Student: The target is acylphosphatase from Actinomyces graevenitzii.

Target sequence: MRGIHAYISGRVQGVGFRYSCHQEALKYQLSGSVRNLDDGRVEVWAAGDSALMARFITWLGHGPRWAHVTDVELRELSQVQTELLRRQGEFKYGN

Starting nanobody: QVQLVESGGGLVQAGGSLRLSCAASGFTFSLSIMAWYRQAPGKEREWVAAILWGDGSTRYADSVKGRFTISRDNAKNTVYLQMNSLKPEDTAVYYCNVRYYGSSLKWLNYWGQGTQVTVSA

Here is the predicted structure of the unmutated complex.
Amino acid sequence: MRGIHAYISGRVQGVGFRYSCHQEALKYQLSGSVRNLDDGRVEVWAAGDSALMARFITWLGHGPRWAHVTDVELRELSQVQTELLRRQGEFKYGN
Amino acid sequence: QVQLVESGGGLVQAGGSLRLSCAASGFTFSLSIMAWYRQAPGKEREWVAAILWGDGSTRYADSVKGRFTISRDNAKNTVYLQMNSLKPEDTAVYYCNVRYYGSSLKWLNYWGQGTQVTVSA
């Protein structure tokens, strides 16, 4: 089990990033959330299986069709934080 | 370690075609994004195309859409850039790039040495 907190920079808002991120997270059975930030970045929280998480993180660097991701800042969550996100049982998106 | 070796550059007349190759090794391909960038003299390096190795999905800069195609060959661990309908403004050094997040704590980013493409009028 693995948890991450990420900030995604680039042409990442107004390009369907949140919707596609939600679909990608469901594909990998991840719990967490995605939202747009006022500074133009996208913020992601995710928890789930370590192997599936690696695929999700790789996708975050690619993004949906109209995106151009220039940076992904990652922080790994503690085991406690990871378990709390996993128990949420869903992947939310906002704004 | 990570090795990226570009080839296939050269001189071509406007309207012509070239195919660039990037032979790659030293990382987990299924967890990588491979890309082509280019840099013309006096300009900043610009993104051209990318491929998510795992599912083969592709992305293109607007300036090359419909003319360039990025592809991969899993058996040869090689990424290609097929460049058609070349224009003088496509003249640049073309760089192969890989980004991946494996078991490391950091997003890793590696570059090849580049291959020159020159498009004459």
């Amino acid at each position: 089990m693995r948890g991450i907190h990420a900030y995604i920079s680039g042409r990442v808002q107004g390009v369907g990033f949140r919707y596609s991120c939600h679909q990608e997270a469901l594909k990998y059975q991840l719990s967490g959330s995605v939202r747009n930030l006022d500074d133009g970045r996208v913020e992601v929280w995710a928890a789930g299986d370590s192997a599936l998480m690696a695929r999700f993180i790789t996708w975050l660097g690619h993004g949906p069709r109209w995106a151009h991701v220039t940076d992904v800042e990652l922080r790994e969550l503690s085991q406690v934080q990871t378990e709390l996100l996993r128990r949420q049982g869903e992947f939310k998106y906002g704004n | 370690q990570v090795q990226l070796v570009e080839s296939g550059g050269g001189l071509v007349q406007a309207g012509g075609s070239l195919r660039l190759s990037c032979a790659a090794s030293g990382f987990t391909f299924s967890l990588s994004i491979m890309a082509w960038y280019r840099q013309a003299p006096g300009k900043e390096r610009e993104w051209v195309a990318a491929i998510l190795w795992g599912d083969g999905s592709t992305r293109y800069a607007d300036s090359v859409k419909g003319r360039f195609t990025i592809s991969r060959d899993n058996a040869k661990n090689t990424v290609y850039l097929q460049m058609n309908s070349l224009k003088p403004e496509d003249t640049a050094v073309y760089y192969c790039n890989v980004r991946y997040y494996g078991s490391s704590l950091k997003w890793l980013n590696y570059w090849g040495q580049g291959t020159q493409v020159t498009v004459s009028a």

Tutor: Every structure and every effect on binding discussed here comes from computational prediction, not laboratory measurement.

Student: Numbering sequentially along each chain, round one changes binder isoleucine 51 to leucine in CDR2, where it grazes target His62. Is that favourable or unfavourable for binding?

Tutor: Neither; the prediction looks neutral. Leucine also grazes His62, so these similar side chains probably contribute little directly. The starting design remains the current lead.

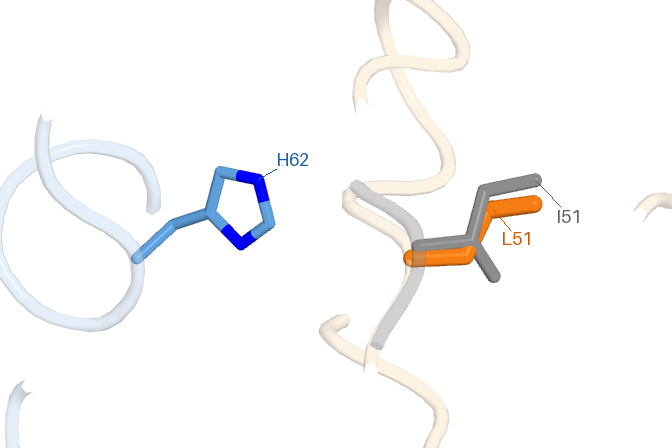
Isoleucine 51 to leucine near target His62, with the old side chain gray, the new one orange and target residues blue. These views use one predicted model apiece and draw its polar contacts as dashes; the description keeps to bonds found in a majority of the models.

Student: Round two changes leucine 52 to glutamate in CDR2 and tryptophan 107 to phenylalanine in CDR3. Leu52 rests against target His62, and Trp107 against target Ile57, Thr58 and Gly61. Would I regret ordering it?

Tutor: Probably; predicted binding gets far worse, with no reliable placement of the binder. Burying a charge or shrinking the aromatic surface could each be responsible.

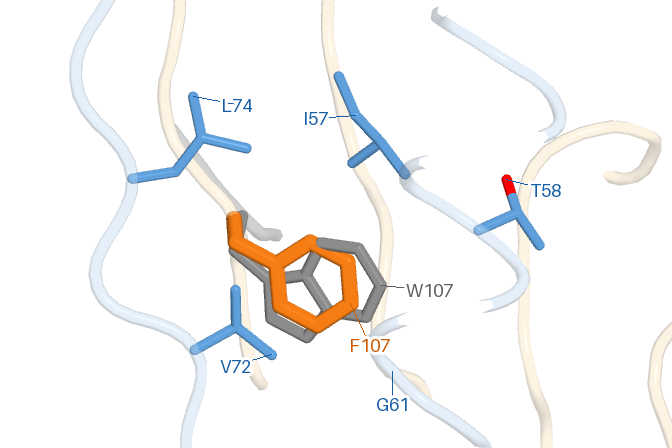
Tryptophan 107 to phenylalanine, with target Ile57, Thr58 and Gly61.

Student: Round three changes serine 30 to aspartate in CDR1, where serine has no steady target contact. How does that alter recognition?

Tutor: Predicted recognition improves, and this becomes the current lead. Asp30 only brushes target Arg55, but their opposite charges may attract.

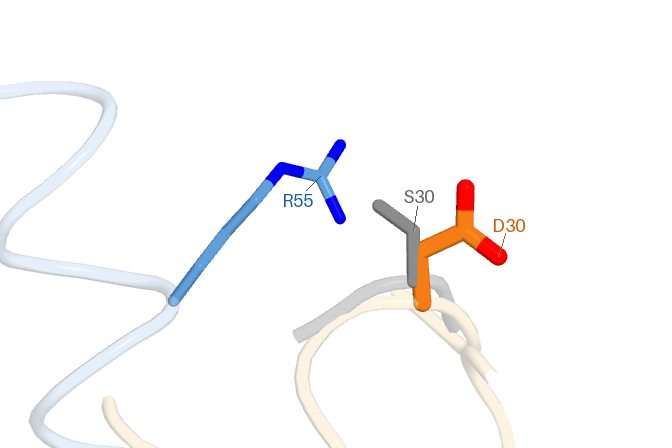
Serine 30 to aspartate, with target Arg55.

Student: Round four changes tyrosine 101 to phenylalanine and tryptophan 107 to tyrosine, both in CDR3. Tyr101 hydrogen-bonds to target Arg2 and lies against Ile57 and Leu74; Trp107 covers target Ile57, Thr58, Gly61 and Val72. Will this variant bind worse?

Tutor: Yes, far worse in the prediction. No dependable arrangement emerges. Losing the bond to Arg2 might matter, but the mutations' effects can't be separated.

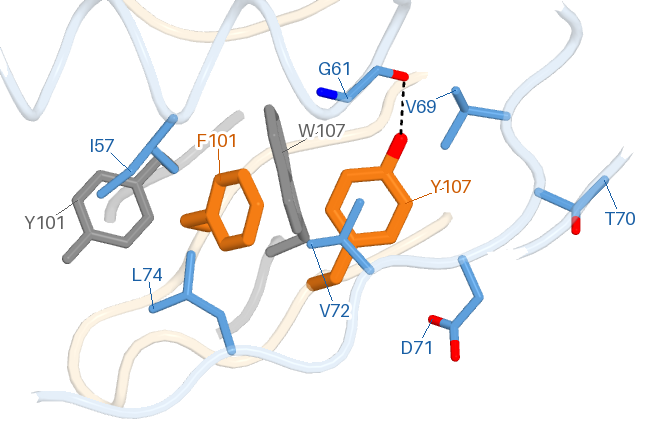
Tryptophan 107 to tyrosine and tyrosine 101 to phenylalanine, with target Ile57, Gly61, Val72 and Leu74.

Student: Round five combines alanine 50 to serine, threonine 58 to serine and tryptophan 107 to tyrosine. Binder Ala50 and Thr58, in CDR2, skim target His62; Trp107 covers the same patch as before. Favourable or unfavourable?

Tutor: Favourable, as modelled, and all three enter the current lead. Both serines still skim His62. Tyr107 keeps tryptophan's contacts and adds hydrogen bonds to the target backbone at Ile57, Thr58 and Gly61. Those bonds plausibly help, though no mutation can take sole credit.

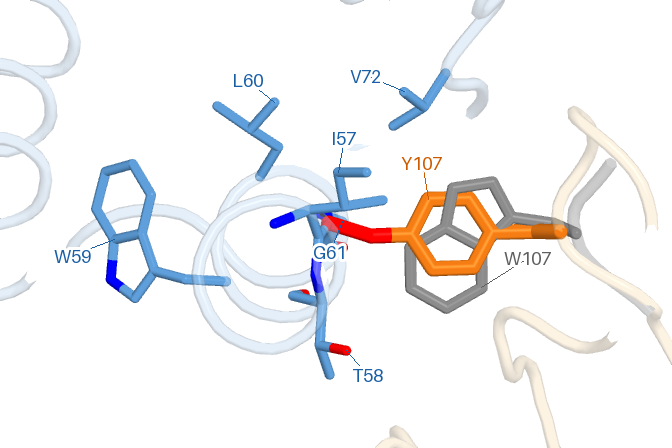
Tryptophan 107 to tyrosine, with target Ile57, Thr58, Gly61 and Val72.

Student: Round six pairs tyrosine 101 to phenylalanine with glycine 102 to aspartate in CDR3. Tyr101 still meets target Arg2, Ile57 and Leu74; Gly102 has no steady partner. Would I regret this order?

Tutor: No, predicted binding improves, making this the current lead. Phe101 lies against target Ile57, Gly61, Val72 and Leu74, a largely nonpolar patch that probably suits it; Asp102 finds no steady partner. The binder shifts: Ser50 now hydrogen-bonds to target His62 and Leu52 reaches target Thr58. Binder Leu31 leaves target Arg55, binder Trp47 leaves target His68, and binder Ser57 loses its bond to His62. Phe101 and Tyr107 fared badly together in round four, so their surroundings seem to matter.

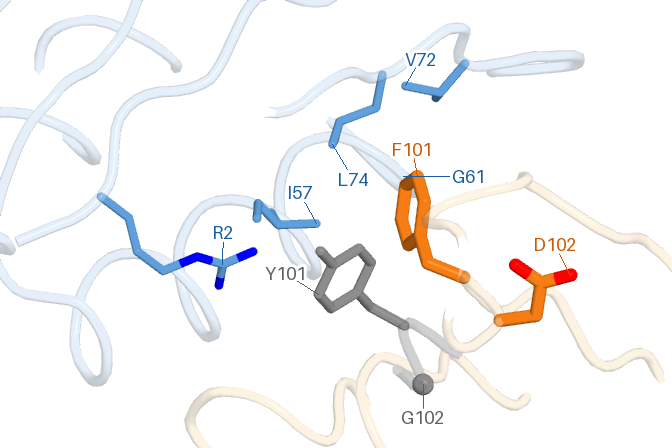
Tyrosine 101 to phenylalanine and glycine 102 to aspartate, with target Arg2, Ile57, Gly61, Val72 and Leu74.

Student: Round seven changes leucine 52 to phenylalanine, phenylalanine 101 to tyrosine and, in CDR3, leucine 105 to lysine. Leu52 contacts target Thr58, Trp59 and His62; Phe101 occupies that nonpolar patch; Leu105 meets target Leu74 and Glu76. What happens to recognition?

Tutor: It worsens greatly in the prediction, leaving no trustworthy contacts to read. Extra bulk at 52 or extra polarity in CDR3 might be the cause.

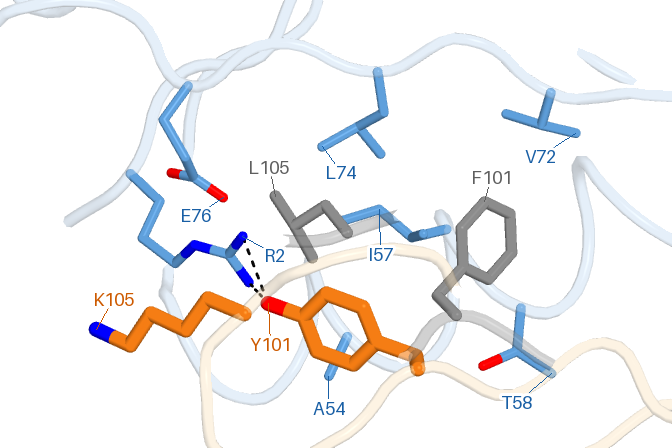
Phenylalanine 101 to tyrosine and leucine 105 to lysine, with target Ile57, Val72, Leu74 and Glu76.

Student: Round eight changes only tyrosine 107 to phenylalanine. Tyr107 now hydrogen-bonds to target Gly61's backbone and lies along Gly61 and Val69 through Val72. Will it bind worse?

Tutor: Yes, it is expected to bind worse. The ring keeps most contacts but loses Val69 and the hydrogen bond, suggesting that the hydroxyl anchors it.

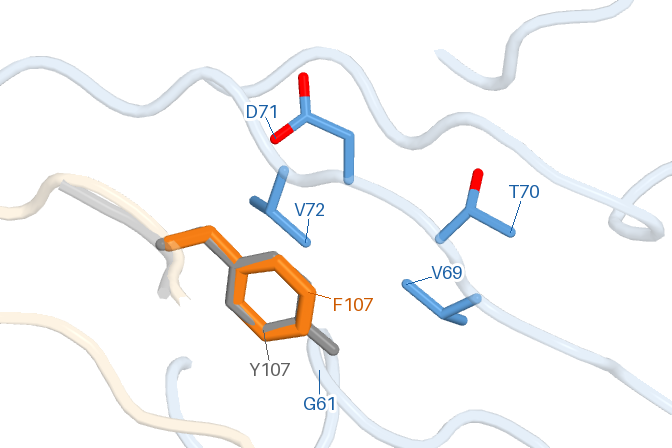
Tyrosine 107 to phenylalanine, with target Gly61 and Val69 through Val72.

Student: Round nine combines leucine 52 to phenylalanine, arginine 99 to methionine and leucine 105 to isoleucine. The leucines start with the same partners as in round seven; Arg99, in CDR3, hydrogen-bonds to target Val69's backbone. Favourable or unfavourable?

Tutor: Strongly unfavourable by prediction, with the binder's position uncertain. Methionine cannot replace arginine's hydrogen bond, though either leucine mutation could also hurt.

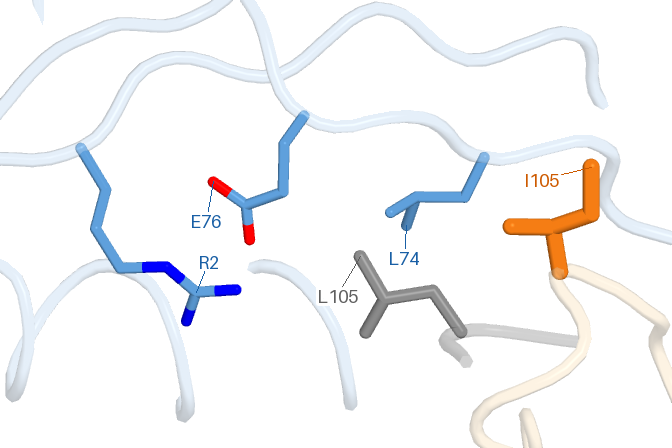
Leucine 105 to isoleucine, overlaid on the earlier design's pose, with target Arg2, Leu74 and Glu76.

Student: Round ten changes just arginine 99 to alanine, at the position bonded to target Val69. Would I regret ordering that?

Tutor: Probably; computed binding gets far worse, and no convincing complex forms. Arginine's long reach and hydrogen-bonding tip may help hold CDR3 against the target.

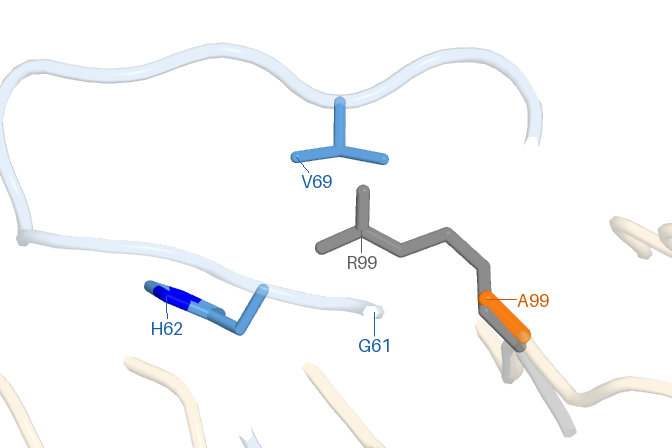
Arginine 99 to alanine, overlaid on the earlier design's pose, with target Gly61, His62 and Val69.

Student: Round eleven changes serine 50 to alanine and tyrosine 107 to phenylalanine. The old residues hydrogen-bond to target His62 and Gly61, respectively. How is recognition affected?

Tutor: Modelled recognition worsens sharply. Both residues still touch those partners but lose the bonds, and binder Phe101 loses target Gly61. The drop exceeds round eight's, suggesting that Ser50's hydroxyl matters too.

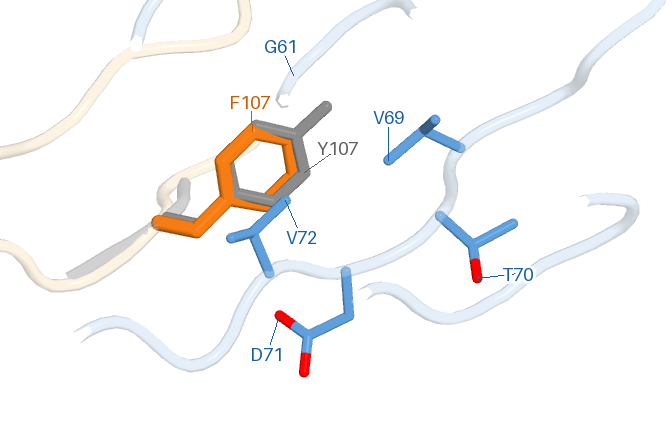
Tyrosine 107 to phenylalanine beside target Gly61 and Val69 through Val72.

Student: Round twelve tries leucine 52 to phenylalanine alone, where leucine meets target Thr58, Trp59 and His62. Is this going to bind worse?

Tutor: Yes, far worse, the prediction says. Phenylalanine keeps those neighbours, but binder Arg59 loses target His62. The larger, rigid ring probably fits this helix poorly, which could also contribute to rounds seven and nine.

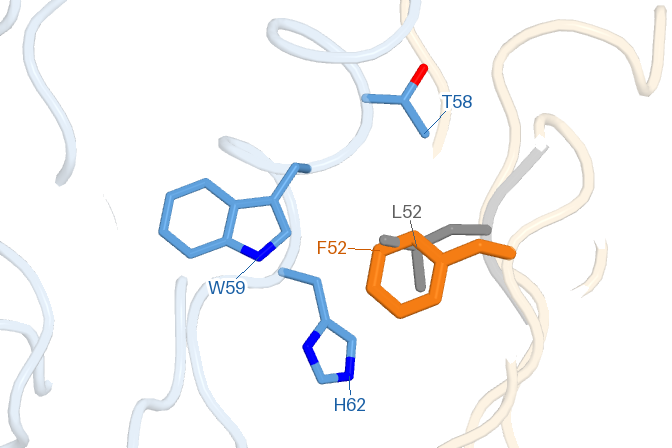
Leucine 52 to phenylalanine, with target Thr58, Trp59 and His62.

Student: Round thirteen changes serine 50 to threonine and phenylalanine 101 to tyrosine. Ser50 bonds to target His62; Phe101 contacts target Ile57, Gly61, Val72 and Leu74. Favourable or unfavourable?

Tutor: Very unfavourable, as computed. Thr50 touches His62 without bonding. Tyr101 bonds to the backbone of Ile57 and Gly61 but leaves Leu74. Binder Arg59 gains a bond to target Gly63's backbone, while binder Leu52 loses target Trp59. The new hydrogen bonds apparently don't repay the disturbed fit.

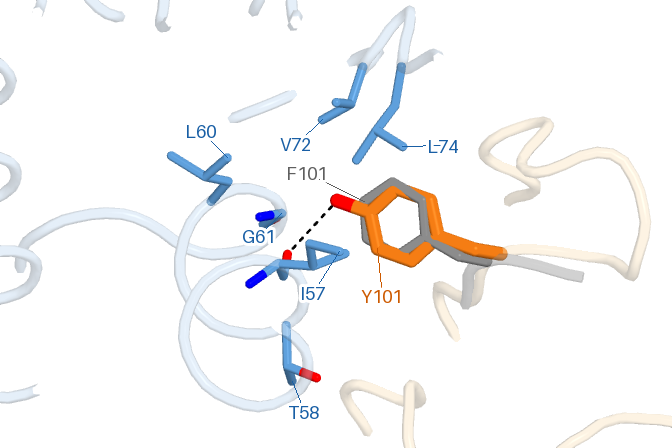
Phenylalanine 101 to tyrosine, with target Ile57, Gly61, Val72 and Leu74.

Student: Round fourteen changes leucine 31 to methionine in CDR1 and arginine 59 to serine in CDR2. Leu31 rests on target Ala54 and Ile57, and Arg59 on target His62. Is this an order I'd regret?

Tutor: No, predicted binding improves, and both join the current lead. Met31 keeps leucine's partners, Ser59 only grazes His62, and binder Phe101 loses target Leu74. These contacts don't explain the gain.

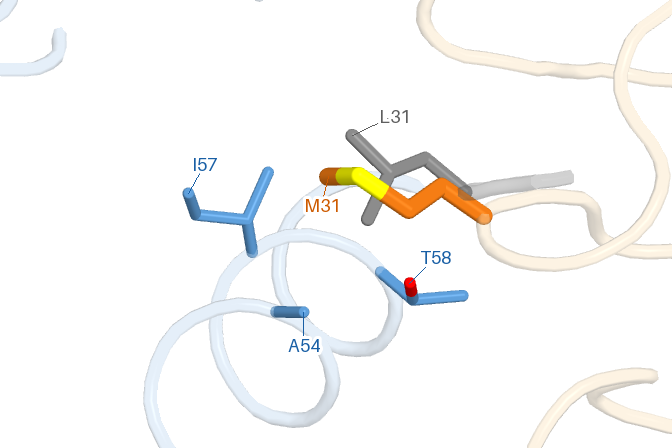
Leucine 31 to methionine, with target Ala54, Ile57 and Thr58.

Student: Round fifteen combines serine 32 to alanine, phenylalanine 101 to isoleucine and tyrosine 107 to arginine. Ser32, in CDR1, brushes target Thr58; the two rings together cover target Ile57, Gly61 and Val69 through Val72. How does recognition change?

Tutor: It is predicted to worsen greatly, with no reliable binding arrangement. Removing both aromatic rings is a plausible cause, though it isn't isolated.

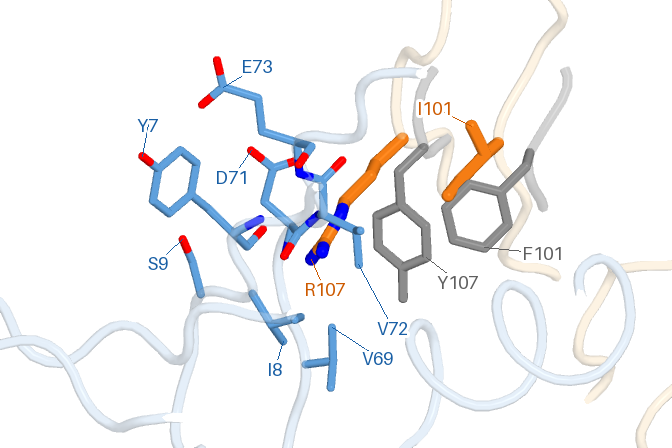
Tyrosine 107 to arginine and phenylalanine 101 to isoleucine, overlaid on the earlier design's pose, with target Val69, Asp71 and Val72.

Student: Round sixteen changes aspartate 30 to serine and tyrosine 107 to phenylalanine. Asp30 now skims target Thr58, and Tyr107 still bonds to target Gly61. Will binding be worse?

Tutor: Yes, far worse as modelled. Ser30 has no steady contact, and Phe107 loses the bond and target Val69. Binder Met31 and Leu52 lose target Ala54 and Thr58, respectively, although binder Tyr37 gains a hydrogen bond to target His68. Both mutations may contribute.

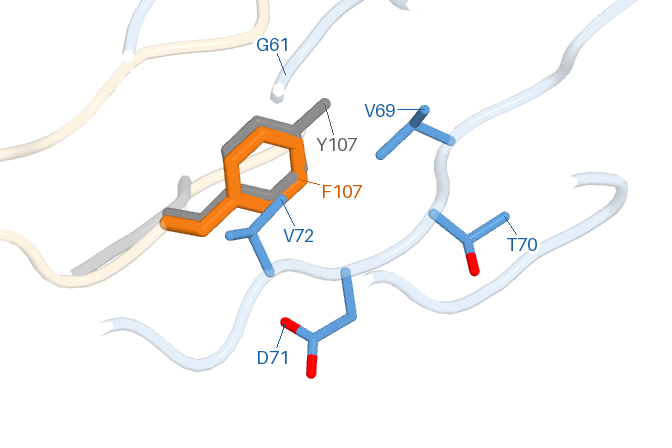
Tyrosine 107 to phenylalanine near target Gly61 and Val69 through Val72.

Student: Round seventeen changes only aspartate 30 to glycine, at that light contact with target Thr58. Favourable or unfavourable?

Tutor: Strongly unfavourable in the prediction. Gly30 has no steady partner, but so small a contact loss hardly explains it. Longer-range attraction to target Arg55 may disappear, or glycine may loosen CDR1.

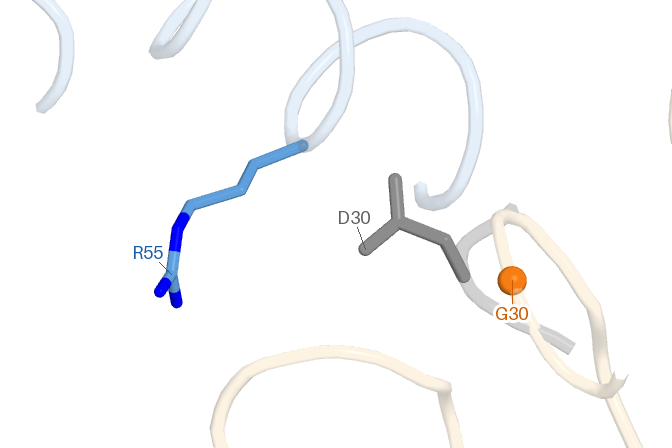
Aspartate 30 to glycine, with target Arg55.

Student: Round eighteen combines leucine 52 to glutamine, aspartate 55 to methionine and tyrosine 107 to leucine. Leu52 meets target Thr58, Trp59 and His62; Asp55, in CDR2, meets target Arg55; Tyr107 spans target Gly61 and Val69 through Val72. Would I regret ordering it?

Tutor: Probably; expected binding is far worse, and the binder cannot be placed reliably. A nonpolar contact, a complementary charge and a hydrogen-bonding ring are replaced together, and any could matter.

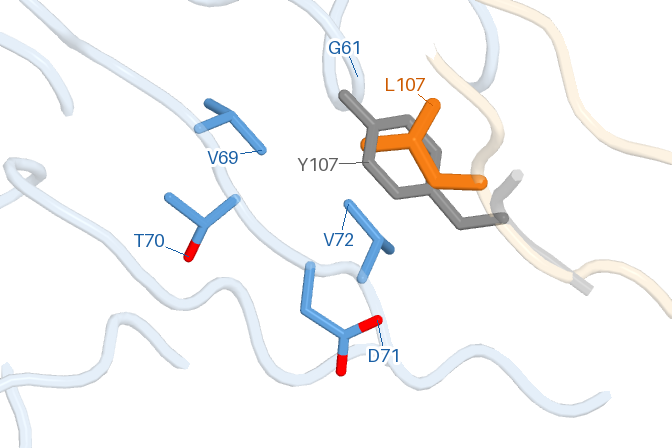
Tyrosine 107 to leucine, with target Gly61 and Val69 through Val72.

Student: Round nineteen changes phenylalanine 101 to tryptophan and tyrosine 107 to phenylalanine. Phe101 touches target Ile57, Gly61 and Val72, while Tyr107 bonds to Gly61. How does that alter recognition?

Tutor: Predicted recognition worsens greatly. Trp101 additionally reaches target Thr58 and Leu74, while Phe107 again loses its bond and target Val69. Broader contact apparently cannot compensate, and tryptophan may itself crowd the site.

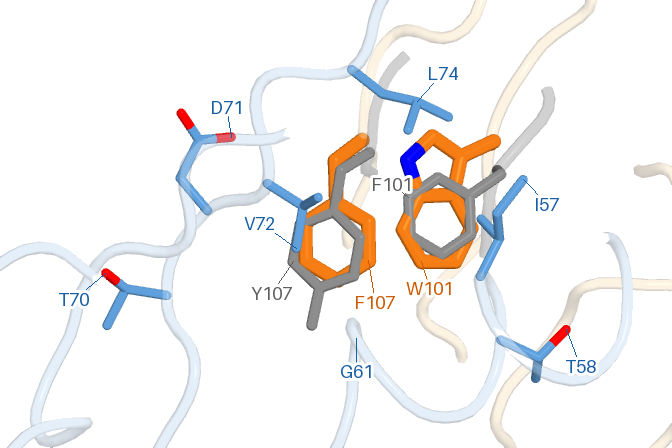
Tyrosine 107 to phenylalanine and phenylalanine 101 to tryptophan, with target Ile57, Thr58, Gly61, Val72 and Leu74.

Student: Which design comes out best overall?

Tutor: The one from round fourteen, predicted to bind far better than the start, with a confidently modelled interface. It carries Asp30, Met31, Ser50, Ser58, Ser59, Phe101, Asp102 and Tyr107.

Final sequence: QVQLVESGGGLVQAGGSLRLSCAASGFTFDMSIMAWYRQAPGKEREWVASILWGDGSSSYADSVKGRFTISRDNAKNTVYLQMNSLKPEDTAVYYCNVRYFDSSLKYLNYWGQGTQVTVSA

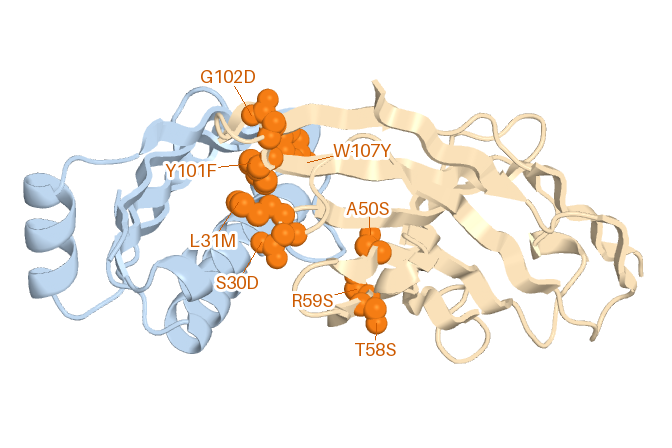
The final complex, with the target pale blue, the binder pale orange and side chains that differ from the start as orange spheres.

Student: So what does this target want from a binder?

Tutor: The predictions favour covering the target helix from Ala54 to His62 and the strand from Val69 to Leu74. In the binder's CDR3, they favour phenylalanine at 101 against nonpolar surface, tyrosine at 107 to lie along the strand and bond to target Gly61, and arginine at 99 to reach the target backbone, at Gly61 in the final model.

Elsewhere on the binder, they favour a small hydroxyl at 50 for target His62, leucine at 52 against the helix, and aspartate at 30 despite its scant contact. Binder Met31, Ile33 and Leu105 add nonpolar contact, while binder Asp55 meets target Arg55 and framework Asp62 forms a salt bridge with target Arg65, though none of these is tested alone.

The predictions argue against removing the hydroxyls at 50 and 107, putting phenylalanine at 52, or trimming away the side chains at 30 and 99. Replacements for Phe101 also fare badly, though always alongside other mutations, and its own advantage appears to depend on the residues around it.